Engineer: The target is a transposase IS200-like domain-containing protein from Methanomicrobia, possibly just one domain of it: MYNINYHMVWSTKYRKKVLTGEIADFLKQLHERIATEKGVTLAEQEVMPDHVHLFVTAHPKFSPSNFVKIFKGITAKELFEKFPLLRSKMYHRGHLWNPSYYCGTMGDVTKDVILKYIEMQKVKDDSPEIA

The starting design is a 79-residue minibinder: DEDEEMTPEEKKLYKKLAKQMAKKLMRMAKKVERLEKKGDPKAAALKALANQIGEHFATFLIVPPPSLLPKMEALVNMQ

Where do they meet?

Analyst: Every structure and outcome here is predicted, with no binding measurements behind it. The binder's first helix lies against target Thr110, Ile114 and Tyr117. Its second helix meets that same helical stretch and reaches strands bearing target His7, Val9, His51 and Tyr102. The loop that follows touches target Arg15.

Engineer: Is Ala18Glu a downgrade from the starting design, our baseline?

Analyst: Yes, a large predicted downgrade. Binder Ala18, in the first helix, grazes target Tyr117, and the variant has no reliable placement. A larger, charged side chain may be hard to accommodate beside that ring.

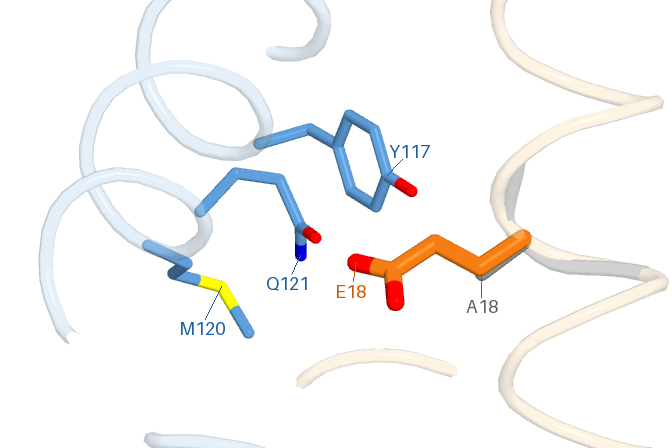
Ala18Glu overlaid on the earlier pose, with the old side chain gray, the new one orange, and target Tyr117, Met120 and Gln121 blue. These views use one predicted model apiece and draw its polar contacts as dashes; the text goes by what most predictions agree on, which may be fewer bonds.

Engineer: Does Tyr14Lys/Asn51Arg help or hurt?

Analyst: It hurts badly in the prediction, leaving the pose uncertain. Binder Tyr14 rests on target Pro128, while second-helix Asn51 touches target Val109 and hydrogen-bonds to Thr110. Arginine may be too long to reproduce those bonds, but either edit could be responsible.

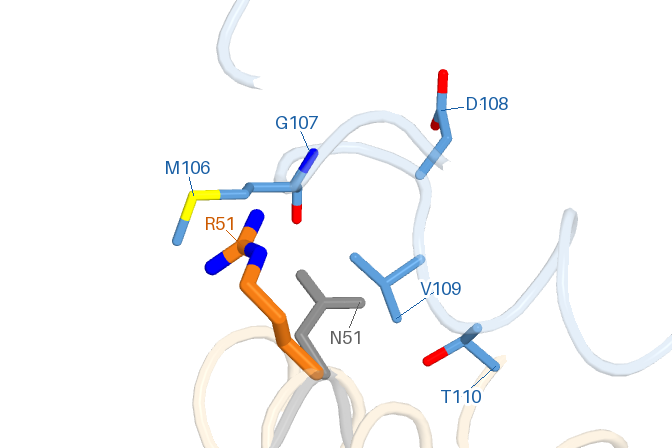
Asn51Arg overlaid on the earlier pose, beside target Met106 through Thr110.

Engineer: How does predicted affinity change with Pro65Ser?

Analyst: It rises, and this becomes the baseline. Both loop residues only brush target Arg15. Binder Val63 gains contact with that arginine, while binder Tyr14 and Lys15 leave target Pro128 and Asp126. Removing proline's ring may let the loop settle differently.

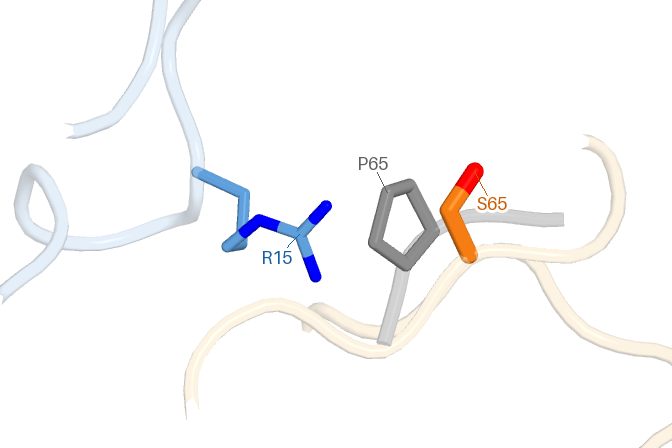
Pro65Ser beside target Arg15.

Engineer: Should Leu25Lys count as a downgrade?

Analyst: Yes, a severe one, with no dependable pose predicted. In the starting design, first-helix Leu25 lies against target Thr110 and Ile114. Lysine probably brings a charge where the surface suits a hydrocarbon.

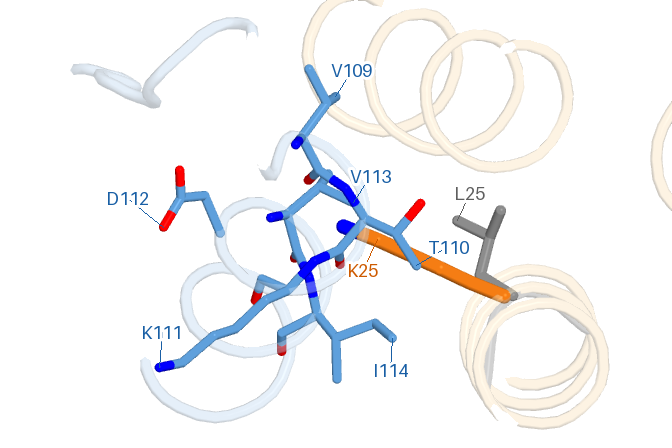
Leu25Lys overlaid on the earlier pose, beside target Val109 through Ile114.

Engineer: Does Leu61Glu help or hurt?

Analyst: It is predicted to hurt greatly. Second-helix Leu61 starts out among target Lys116, Tyr117 and Met120, whereas the variant cannot be placed with confidence. Burying a carboxylate likely costs more than the nearby lysine could repay.

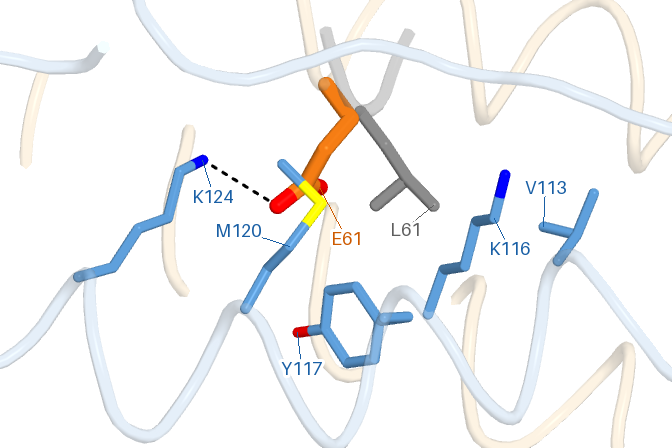
Leu61Glu with target Val113, Lys116, Tyr117 and Met120.

Engineer: What happens to predicted affinity with Leu61Phe?

Analyst: It falls sharply, and the pose is again uncertain. Phenylalanine is nonpolar, so hydrophobicity alone seems insufficient. Together, the two replacements suggest that leucine's size and shape matter against target Tyr117 and Met120.

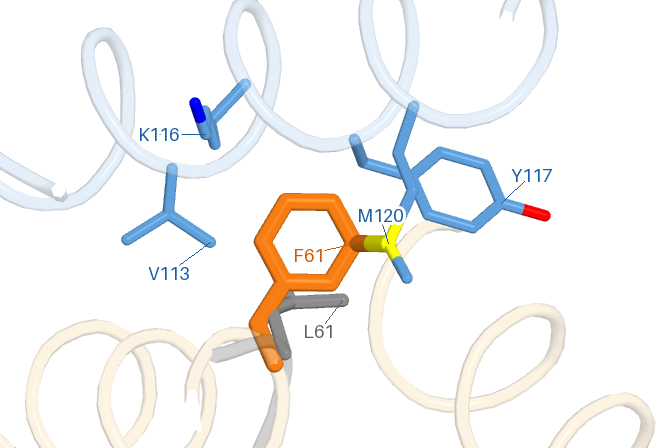
Leu61Phe with target Val113, Lys116, Tyr117 and Met120.

Engineer: Is Ala29Gln/Glu55Met a downgrade from the baseline?

Analyst: No, a large predicted upgrade, and both edits carry forward. First-helix Ala29 hardly reaches target Thr110, while glutamine rests on it and Lys111. Second-helix Glu55 hydrogen-bonds to target His7 and touches Val109. Methionine gives up the bond, keeps both neighbours and adds target Phe55 and Met106. A flexible, nonpolar chain plausibly suits this greasy patch, though neither edit can take sole credit.

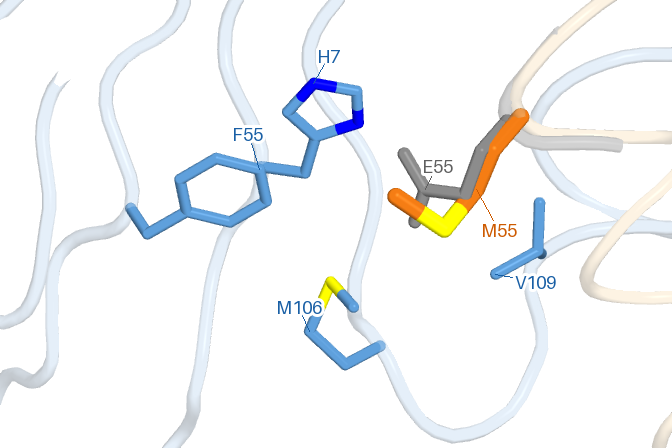
Glu55Met with target His7, Phe55, Met106 and Val109.

Engineer: Does Leu25Phe/Ser65Pro help or hurt?

Analyst: It hurts heavily, and no trustworthy pose is predicted. Binder Leu25 sits against target Ile114, where a rigid ring may not fit. Restoring the binder's proline near target Arg15 also undoes an earlier gain, so the blame cannot be divided.

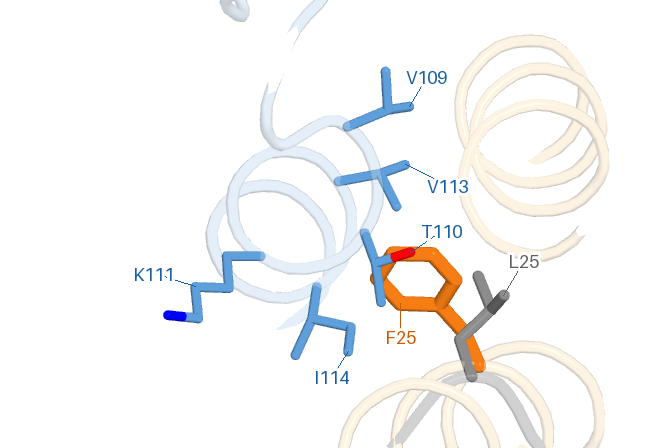
Leu25Phe overlaid on the earlier pose, near target Thr110, Val113 and Ile114.

Engineer: Describe the change in predicted affinity with Asp1Asn/Asp3Asn.

Analyst: It holds steady, and the baseline stays. In the binder's opening loop, Asp1 touches target Lys16 and Asp3 has no lasting partner. Neither asparagine keeps a contact, so these two charges appear dispensable.

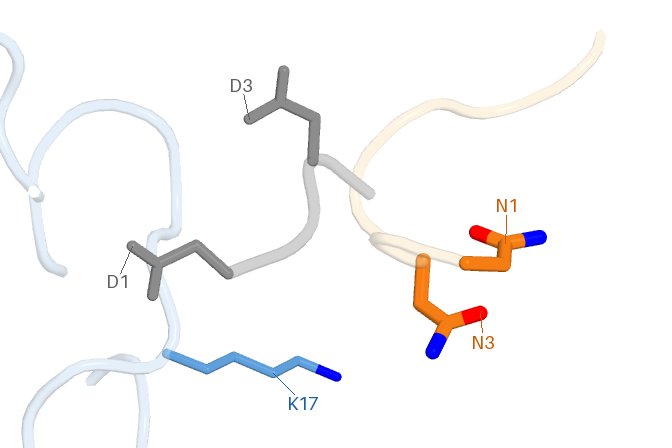
Asp1Asn/Asp3Asn near target Lys17, with the old binder overlaid on the new pose.

Engineer: Should Ala22Leu be considered a downgrade?

Analyst: Yes, a large one by prediction. First-helix Ala22 lies against target Tyr117. Leucine keeps that contact and reaches target Ile114, but binder Leu25 loses its hold there. The extra bulk seems to displace a useful neighbour.

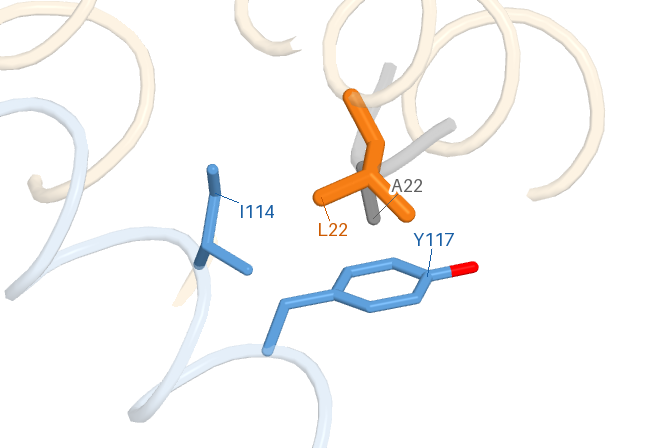
Ala22Leu with target Ile114 and Tyr117.

Engineer: Does Ala58Trp help or hurt?

Analyst: It is predicted to hurt badly. Second-helix Ala58 rests on target Tyr102. Tryptophan adds target His7, Asp112, Val113 and Lys116, and the binder shifts. Salt bridges form to target Lys111 and Asp108, but binder Gln29 leaves target Thr110, binder Met55 leaves target Met106, and binder Asn51 loses a hydrogen bond to the target backbone. The ring probably pries apart a close fit.

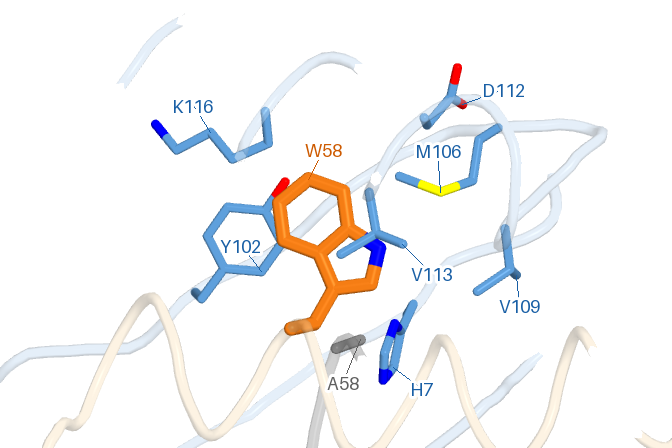
Ala58Trp with target His7, Tyr102, Asp112, Val113 and Lys116.

Engineer: What does Pro64Gly do to predicted affinity?

Analyst: It rises, and the edit joins the baseline. Binder Pro64, just past the second helix, makes a backbone hydrogen bond to target Arg15. Glycine only skims that arginine, but binder Thr59 gains contact with target His51. A freer backbone may help the helix end seat itself.

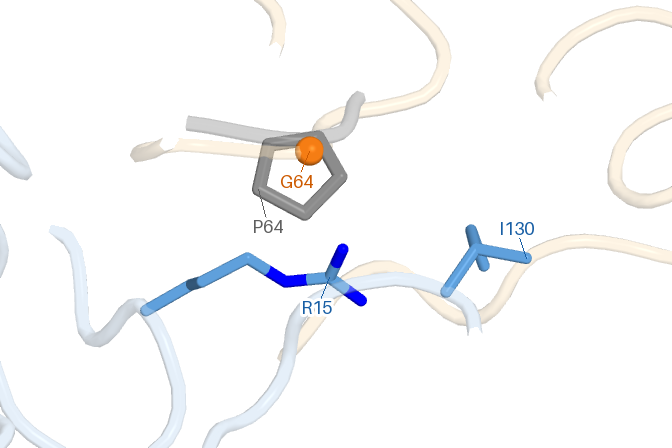
Pro64Gly with target Arg15 and Ile130.

Engineer: Is Asp1Leu a downgrade?

Analyst: No, essentially a lateral move in the prediction, and it is not kept. Binder Asp1 has no stable partner in this baseline, while leucine reaches target Tyr14, Tyr91 and Arg93. The contacts do not explain why nothing is gained.

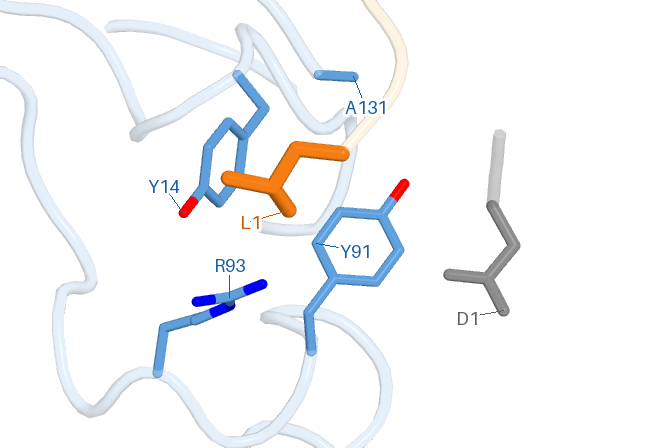
Asp1Leu near target Tyr14, Tyr91 and Arg93, with the old binder overlaid on the new pose.

Engineer: Does Met55Gly help or hurt?

Analyst: It hurts, as modelled. Binder Met55 covers target His7, Met106 and Val109, whereas glycine scarcely reaches the valine. This suggests that methionine's packing contributes, although glycine may also weaken the helix.

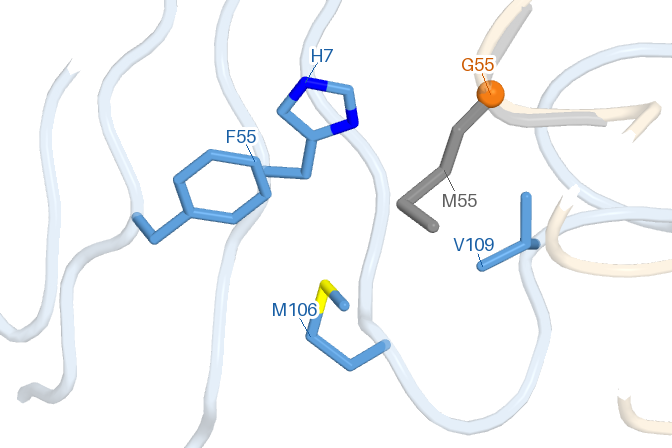
Met55Gly with target His7, Phe55, Met106 and Val109.

Engineer: How does predicted affinity respond to Glu4Asp?

Analyst: It holds about level, so the baseline stands. Glu4, in the binder's opening loop, grazes target Arg15 and Lys17. The shorter aspartate keeps the charge and grazes only the arginine, so there seems little to lose.

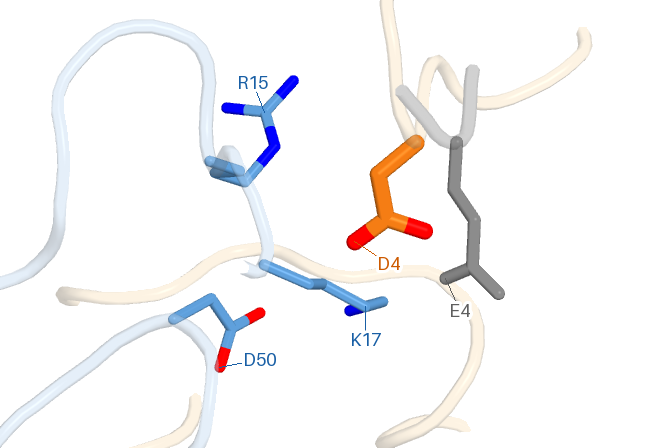
Glu4Asp with target Arg15, Lys17 and Asp50.

Engineer: Would Ser65Thr be a downgrade?

Analyst: No, a predicted sideways step, and serine stays. Binder Ser65 lightly touches target Arg15, Lys17 and Asp50. Threonine keeps the hydroxyl, adds a methyl and sits more firmly on the arginine. Either small polar residue appears to suit this loop.

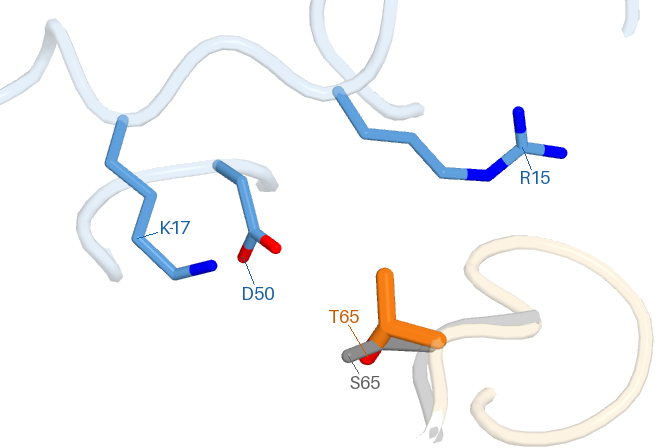
Ser65Thr with target Arg15, Lys17 and Asp50.

Engineer: Does Ile62Trp help or hurt?

Analyst: It hurts greatly in the prediction. Second-helix Ile62 nestles among target Val9, Trp10, Tyr101 and Tyr102. Tryptophan keeps both tyrosines, hydrogen-bonds to the backbone of target Tyr101 and reaches Lys116, but loses Val9 and Trp10. Binder Asn51 also stops packing against target Val109. The ring is probably too broad for isoleucine's niche, and contacts gained elsewhere do not compensate.

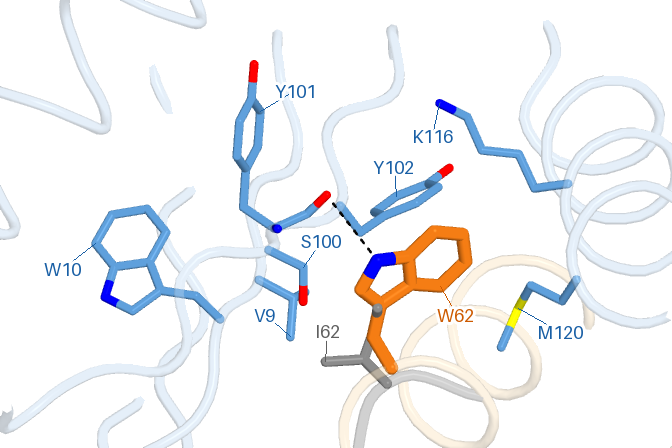
Ile62Trp with target Val9, Trp10, Tyr101, Tyr102 and Lys116.

Engineer: Which design comes out best overall?

Analyst: The one carrying Ala29Gln/Glu55Met/Pro64Gly/Pro65Ser, predicted to be far better than the start, with a confidently modelled interface: DEDEEMTPEEKKLYKKLAKQMAKKLMRMQKKVERLEKKGDPKAAALKALANQIGMHFATFLIVGSPSLLPKMEALVNMQ

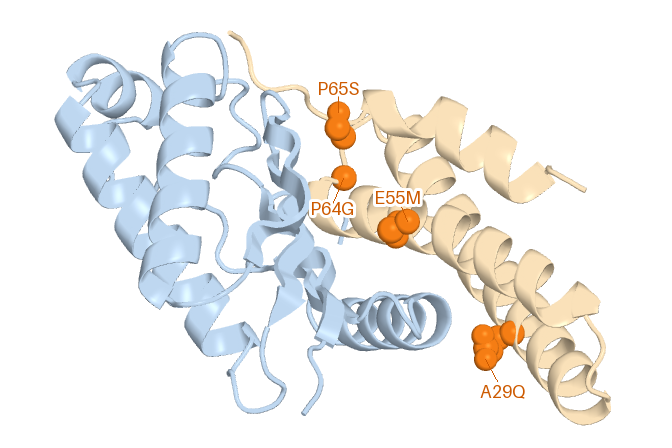
The whole final complex, with the target pale blue, the binder pale orange and the side chains that differ from the start as orange spheres.

Engineer: What does this target want from a binder?

Analyst: The predictions favor a closely fitted, mostly nonpolar face across two helices. On the first, small binder Ala18 and Ala22 lie against target Tyr117, while binder Leu25 and Met26 cover target Ile114.

On the second, they favor flexible Met55 against target His7, Met106 and Val109, and small Ala58 against target Tyr102. Branched aliphatic chains suit the next sites: binder Leu61 against target Tyr117 and Met120, and binder Ile62 among target Val9, Trp10, Tyr101 and Tyr102. Binder Asn51, Phe57, Thr59 and Val63 complete the face, though no variant isolates them. Binder Gln29 arrives with Met55, so its own value is unresolved.

In the loop after that helix, the predictions favor glycine at binder position 64 and serine or threonine at 65 over proline, while the edits near the amino terminus matter little. They argue against adding charge at binder positions 18, 25 and 61, or bulk at 22, 58, 61 and 62. Even a larger side chain that gains contacts can fare worse when the existing packing is lost.